Editing a nanobody against an MmcQ/YjbR family protein

The target is an MmcQ/YjbR family DNA-binding protein from Mucilaginibacter.

Target sequence: MASPTMAFMQFIRGYLLPLPGVTESMHFEDPAFYVNGKMLAIVKVKDYMLSIHTIERDKWMTADPHTFFITPHFINYKYMLVRLETVSLADVKELIITAYVTRATKKLIKDYEEMKLNGDLNDKTDD

Starting nanobody, numbered sequentially along its chain: QVKLQESGGGLVQPGGSLRLSCASSVPISRFLYMGWYRQAPGKQRELVAGILKIGFPSYADSVKGRFTISRDDAKNTVFLQMNSLTTEDTAVYYCNAVKLLGGKAVDYWGQGTQVTVSS

Modelled complex:
Amino acid sequence: MASPTMAFMQFIRGYLLPLPGVTESMHFEDPAFYVNGKMLAIVKVKDYMLSIHTIERDKWMTADPHTFFITPHFINYKYMLVRLETVSLADVKELIITAYVTRATKKLIKDYEEMKLNGDLNDKTDD
Amino acid sequence: QVKLQESGGGLVQPGGSLRLSCASSVPISRFLYMGWYRQAPGKQRELVAGILKIGFPSYADSVKGRFTISRDDAKNTVFLQMNSLTTEDTAVYYCNAVKLLGGKAVDYWGQGTQVTVSS
């Protein structure tokens, strides 16, 4: 059992699973996260990378092309690869929430906003 | 060459506390992950706690709420604060660090420090 893989999974699950309507299942051999039947992210466990939905791919890749990049396979898809080794916690949090609000239903987003206002979705990793 | 040095082990009574340190010969910002494992006599080595470079701590269920892992990049050191110790926590505690070299995980280990919880 690889300790970094376990820590990486606990990290990603800690931010994604509390979001209303987010579920986890396998996409081939990798854990993947969905909302509203739409894929938010895939944890590439063997590569220590996150594949995540974004409509702002050019912004991220311009800012840090080592950390944020695509392969040719991704050209026609709105997903981006993120290296865990070099990404900041703030950037991962922003990517996760942006993907969620882009792909969730209006009702789920309202539920999420209510949870934030009531303190039910504590930001437990201020580090 | 990476060298990890544990310290802070010793003998303590049940209910007591210890703080383990793992000093690194290189900046700990070079590691994807650092963690603590323990091995009791006749048992397999088990994960106790770990922390990613980005700062997210994780814990085995048996130590949640009692142990706290933290890192101090300026001191090149990772700590394990162990509270409310029981005899079941008696083990050799090993520091682990993981670095990615060419996309592959490479493990580094310290020599271990003994923690003995006994009345």
């Amino acid at each position: 059992m690889a300790s970094p893989t376990m820590a990486f999974m606990q990290f990603i699950r800690g931010y994604l699973l509390p979001l209303p309507g987010v579920t986890e299942s396998m996409h081939f051999e990798d854990p993947a996260f969905y909302v509203n039947g739409k894929m938010l992210a895939i944890v590439k466990v063997k590569d220590y990378m996150l594949s995540i939905h974004t409509i702002e791919r050019d912004k991220w890749m311009t800012a840090d092309p080592h950390t944020f990049f695509i392969t040719p396979h991704f050209i026609n898809y709105k997903y981006m690869l993120v290296r865990l080794e070099t990404v900041s916690l703030a950037d991962v949090k922003e990517l996760i929430i942006t993907a969620y609000v882009t792909r969730a239903t209006k009702k789920l987003i309202k539920d999420y906003e209510e949870m934030k206002l009531n303190g039910d979705l504590n930001d437990k990793t201020d580090d | 060459q990476v060298k990890l040095q544990e310290s802070g082990g010793g003998l303590v009574q049940p209910g007591g506390s210890l703080r383990l340190s793992c000093a690194s010969s290189v900046p700990i910002s070079r590691f994807l992950y650092m963690g603590w494992y323990r091995q009791a006599p006749g048992k397999q080595r088990e994960l106790v706690a770990g922390i990613l470079k980005i700062g997210f701590p994780s814990y085995a269920d048996s130590v949640k709420g009692r142990f706290t892992i933290s890192r101090d990049d300026a001191k090149n050191t990772v700590f394990l604060q162990m509270n409310s110790l029981t005899t079941e926590d008696t083990a050799v505690y090993y520091c682990n660090a993981v670095k990615l070299l060419g996309g592959k995980a490479v493990d580094y280990w310290g020599q271990g420090t003994q923690v003995t919880v006994s009345s």

Every structure and binding outcome here is a computed prediction rather than a measurement.

1. Is it true that the S58G variant binds more poorly than its parent, the starting nanobody? Yes, predicted binding is weaker, and the edit is dropped. The binder's Ser58, in CDR2, only grazes Ala7 and Gln10 on the target's N-terminal helix. With glycine there, the complex cannot be placed reliably. Losing the side chain may remove a little support or loosen CDR2, but such light contacts do not settle the cause.

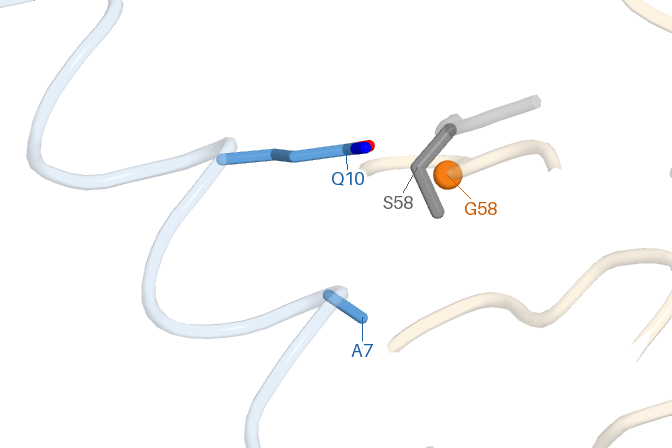
S58G near Ala7 and Gln10, with the old side chain in gray, the new one in orange and target residues in blue. Here and below, any dashes link polar atoms that lie close in one sampled model; the description keeps to bonds found in a majority of the models.

2. What happens to affinity when Y33F is introduced? Predicted affinity holds steady, so the parent stays. The binder's Tyr33, in CDR1, rests against the target's Ser3, Pro4 and Ala7, and phenylalanine does the same. The ring seems to do the work, with little help from the hydroxyl.

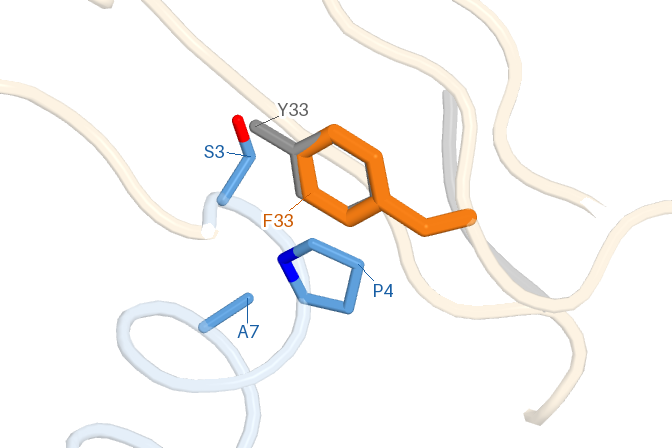
Y33F beside the target's Ser3, Pro4 and Ala7.

3. What verdict do F56W and L100A earn together? A very unfavorable one: predicted binding falls sharply, and neither is kept. In the parent, Phe56 in CDR2 lies against the target's Gln10 and Phe11, while Leu100 in CDR3 meets the target's Tyr48 and Glu85. The variant has no dependable binding arrangement. Tryptophan may crowd one site and alanine may leave a gap at the other, but neither edit can be blamed individually.

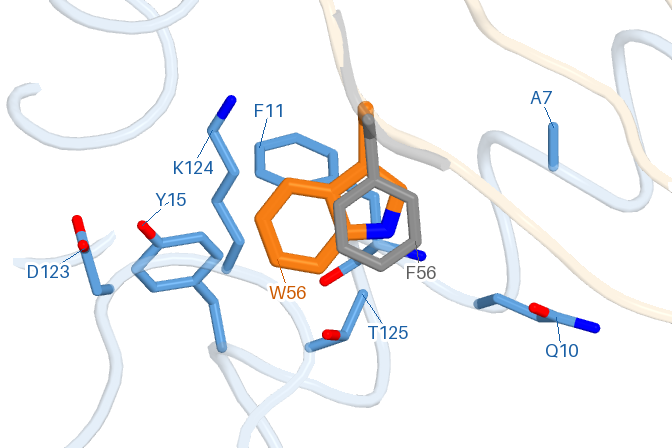
F56W with target residues including Gln10, Phe11 and Tyr15.

4. Is L32K harmful or helpful to the complex? It is predicted to be very harmful, and is discarded. The binder's Leu32, in CDR1, nestles against the target's Tyr48, Leu84 and Glu85. With lysine, no convincing placement emerges. Although Glu85 offers an opposite charge, the cost of burying lysine beside an aromatic ring and a leucine probably outweighs any attraction.

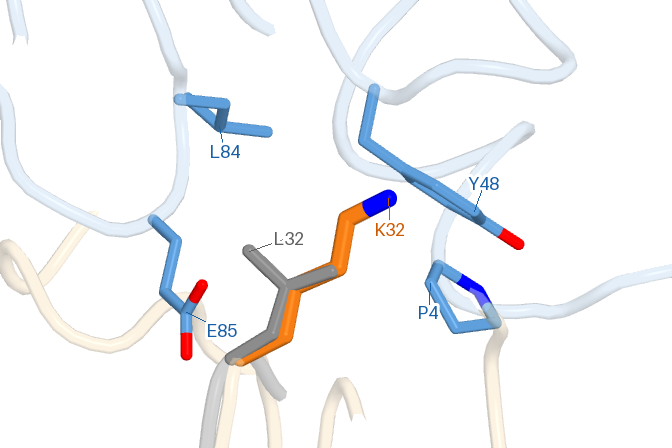
L32K laid onto the parent's pose, near the target's Tyr48, Leu84 and Glu85.

5. Does A105E reduce binding? No, it greatly increases predicted binding, and this variant becomes the parent. The binder's Ala105, in CDR3, already touches Tyr48 on a strand of the target. Glutamate keeps that contact and adds a hydrogen bond to the same residue. A carboxylate is a good acceptor for a tyrosine hydroxyl, which plausibly explains the gain.

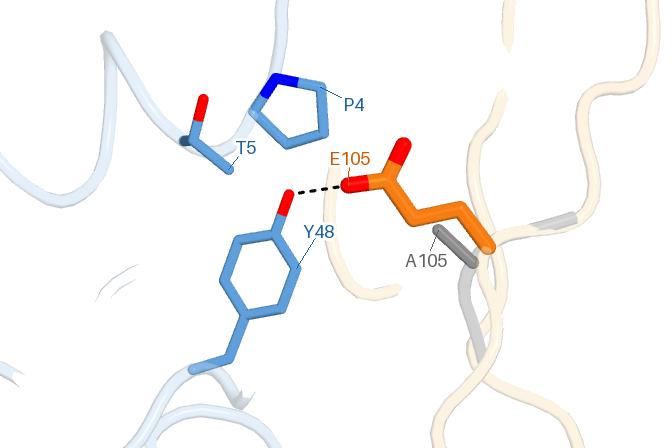
A105E with the target's Pro4, Thr5 and Tyr48.

6. Does Y33T make a better or a worse binder? A worse one, by prediction, so Tyr33 stays. In the current parent its ring covers the target's Pro4 and Ala7, whereas threonine reaches only Pro4, and the nanobody shifts. The binder's Leu32 picks up the target's Pro4 and Phe8, and its framework Tyr37 gains a hydrogen bond to the backbone of Ser3. However, the binder's Leu32 and Ile54 leave the target's Leu84, and its Lys53 loses a hydrogen bond to the backbone of Glu85. Since phenylalanine is tolerated at position 33, the ring's bulk probably helps seat the nanobody.

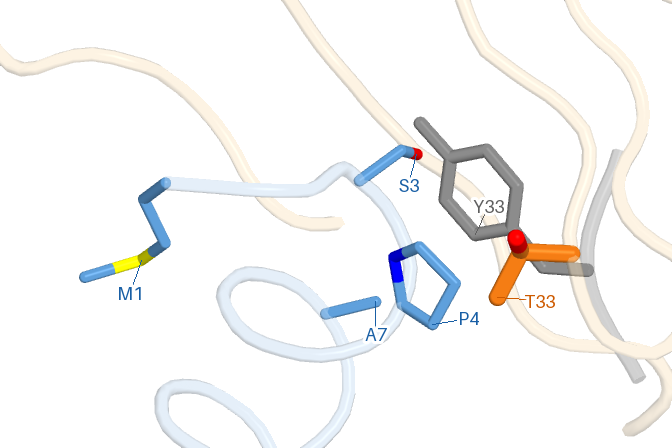
Y33T near the target's Ser3, Pro4 and Ala7.

7. Is it true that the D107N variant binds more poorly than the parent? No, predicted binding is comparable, and the parent is retained. Neither aspartate nor asparagine at this CDR3 position makes lasting contact with the target, so the charge appears to matter little.

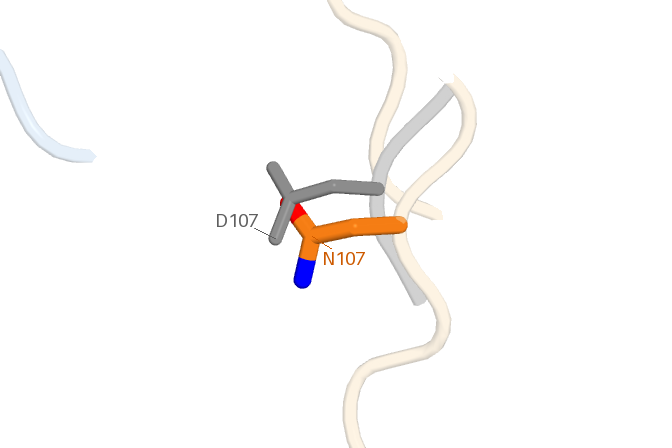
D107N, with no target residue close enough to be drawn.

8. What happens to affinity with P57T? Predicted affinity rises, and the edit is carried forward. The binder's Pro57, in CDR2, has no consistent target partner. Threonine just brushes Asp127 at the target's C-terminus, while the binder's Leu52 loses contact with the target's Phe11. These changes do not explain the gain, though replacing a rigid proline might let CDR2 settle more comfortably.

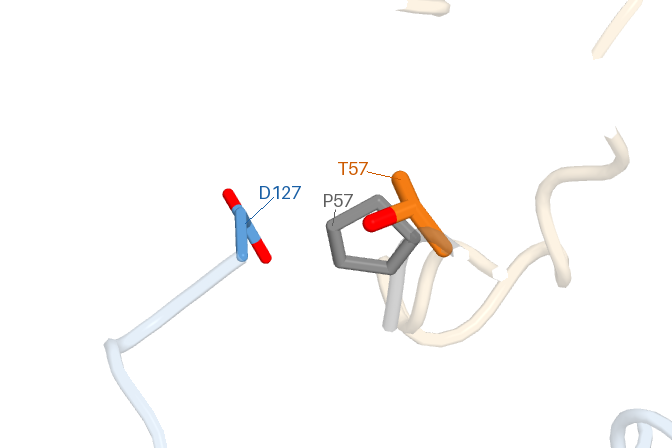
P57T near the target's Asp127.

9. What is the verdict on S58V combined with L101I? Favorable: predicted binding goes up, and both edits enter the parent. Where the binder's Ser58 only skims the target helix, valine sits firmly against Met6, Ala7 and Gln10. Its branched, nonpolar side chain suits the methionine and alanine. Binder position 101, in CDR3, has no stable target contact as either leucine or isoleucine. Valine is therefore the likelier source of the gain, although no variant separates the two edits.

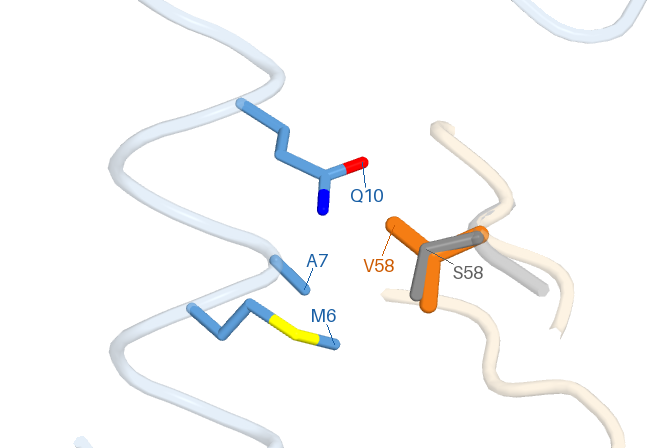
S58V beside the target's Met6, Ala7 and Gln10.

10. Does F56Y harm or help the complex? It does great harm to predicted binding, and is rejected. The parent's Phe56 contacts the target's Gln10, Phe11 and Lys124. Tyrosine keeps Gln10 and Phe11 and forms a hydrogen bond to the Gln10 backbone, but lets go of Lys124. Meanwhile the binder's Leu32, Leu52 and Ile54 all lose the target's Leu84, with Leu32 and Leu52 meeting its Phe8 instead. Accommodating the hydroxyl seems to disturb nonpolar packing that is worth more than the new bond.

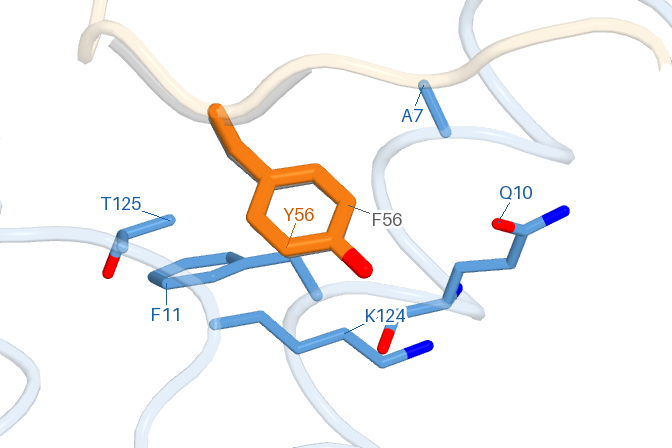
F56Y with target residues including Gln10, Phe11 and Lys124.

11. Does L100I reduce binding? Yes, predicted binding drops, so leucine stays. Both side chains lie against the target's Tyr48, but in the variant the binder's Val58 loses the target's Met6. Isoleucine branches closer to the backbone and may tilt the nanobody a little, though the contacts at position 100 offer no clear explanation.

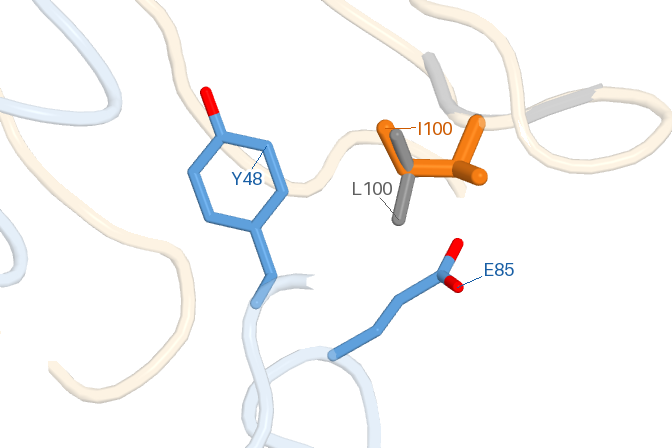
L100I near the target's Tyr48 and Glu85.

12. Is the nanobody a better or a worse binder with L52Y? It is predicted to be much worse, and the parent stands. The binder's Leu52, in CDR2, fits against the target's Ala7 and Leu84. With tyrosine the nanobody binds in a different arrangement in the model, where the new side chain meets the target's Ile97, Val101, Ile109 and Glu113 and hydrogen-bonds to Glu113. The ring is probably too large for the original site, and the new contacts do not appear to compensate.

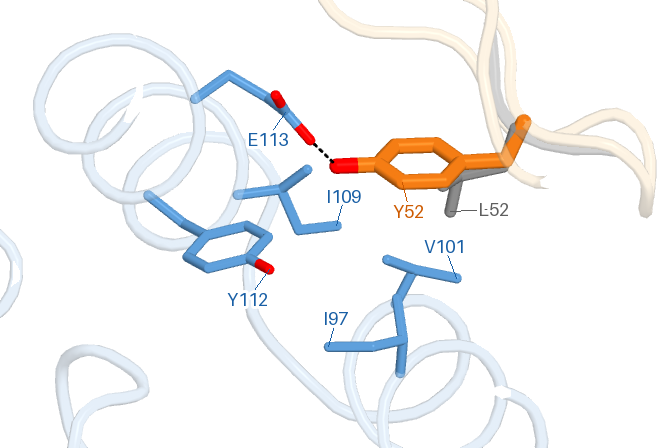
L52Y, with the parent laid onto the new pose, near the target's Ile97, Val101, Ile109 and Glu113.

13. Is it true that I54V weakens binding? No, predicted binding is about the same, and Ile54 is retained. This CDR2 residue occupies a largely nonpolar pocket formed by the target's Phe11, Leu84, Val87, Ser88 and Leu89. Valine gives up Ser88 but keeps the hydrophobic partners, and the binder's Leu52 regains the target's Phe11. A slightly smaller nonpolar side chain apparently fills the pocket well enough.

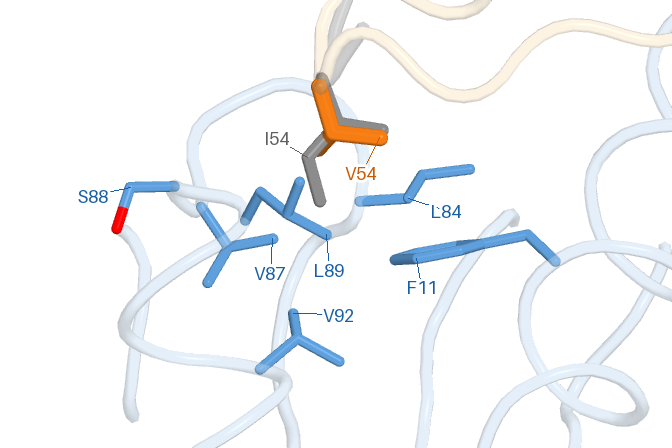
I54V among the target's Phe11, Leu84, Val87, Ser88 and Leu89.

14. What happens to affinity when I54G is introduced? Predicted affinity falls steeply, and the edit is set aside. Glycine loses isoleucine's contacts with the target's Phe11 and Leu84 and only grazes Val87, Ser88 and Leu89. The nanobody shifts: its Leu32, Leu52 and Phe56 pick up the target's Pro4, Phe8 and Leu89, respectively. Its Leu32 and Leu52 also leave Leu84, and its Lys53 loses the hydrogen bond to the Glu85 backbone. Emptying the pocket seems to release the nanobody's hold on this target loop.

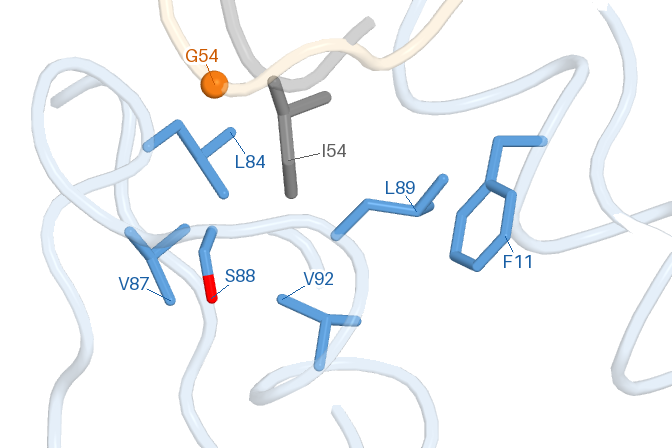
I54G with the target's Phe11, Leu84, Val87, Ser88 and Leu89.

15. What verdict does I54T earn? A strongly unfavorable one: predicted binding goes far down, and isoleucine stays. Threonine makes only faint contact with the target's Phe11 and Val87. The binder's Leu52 gains the target's Phe8, but again its Leu32 and Leu52 lose Leu84, and its Lys53 loses the bond to Glu85. Threonine has nearly the shape of the tolerated valine, with a hydroxyl replacing a methyl, which suggests that the pocket needs nonpolar character as well as volume.

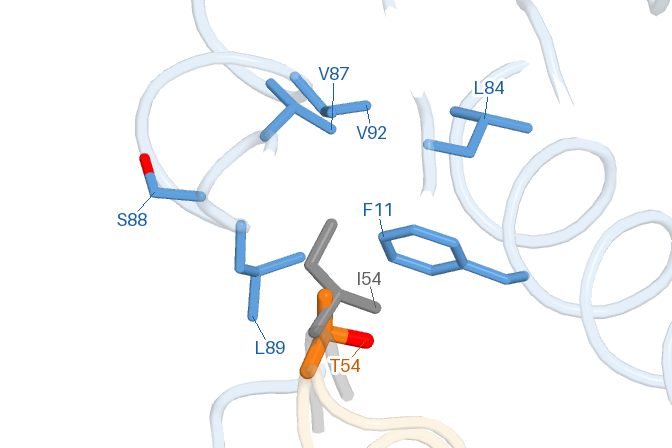
I54T with target residues including Phe11, Leu84 and Val87.

The best design overall is the variant from step 9. It carries P57T, S58V, L101I and A105E, has a confidently modelled interface and is predicted to bind far better than the starting nanobody.

Final sequence: QVKLQESGGGLVQPGGSLRLSCASSVPISRFLYMGWYRQAPGKQRELVAGILKIGFTVYADSVKGRFTISRDDAKNTVFLQMNSLTTEDTAVYYCNAVKLIGGKEVDYWGQGTQVTVSS

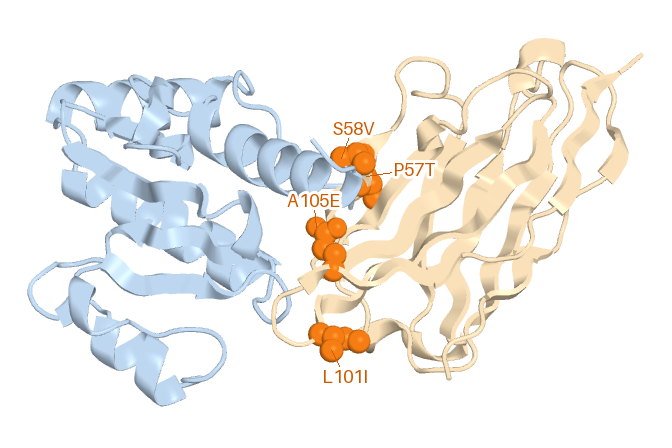
The final complex, with the target in pale blue, the binder in pale orange and side chains that differ from the start as orange spheres.

For this target, the predictions favor a mostly nonpolar surface spanning the N-terminal helix, Tyr48 and the loop around Leu84. On the binder, that means leucine at 32 and 52, isoleucine or valine at 54, and phenylalanine at 56. Position 33 suits tyrosine or phenylalanine, and valine at 58 probably helps by covering the helix. Threonine is preferred to proline at 57, for reasons that remain unclear.

At the target's Tyr48, the predictions favor leucine at binder position 100 and a hydrogen-bonding glutamate at 105, the only edit with a large predicted gain. The final model also has the binder's Tyr37 hydrogen-bonded to the target's Ser3, Lys53 to the Glu85 backbone, and Val98 resting on Pro4, though none of these positions is varied here.

The predictions argue against lysine at binder position 32, threonine at 33, tyrosine at 52 or 56, glycine at 54 or 58, threonine at 54 and isoleucine at 100. Losing contact with the target's Leu84 is a recurring sign of weaker predicted binding, even when a new hydrogen bond forms.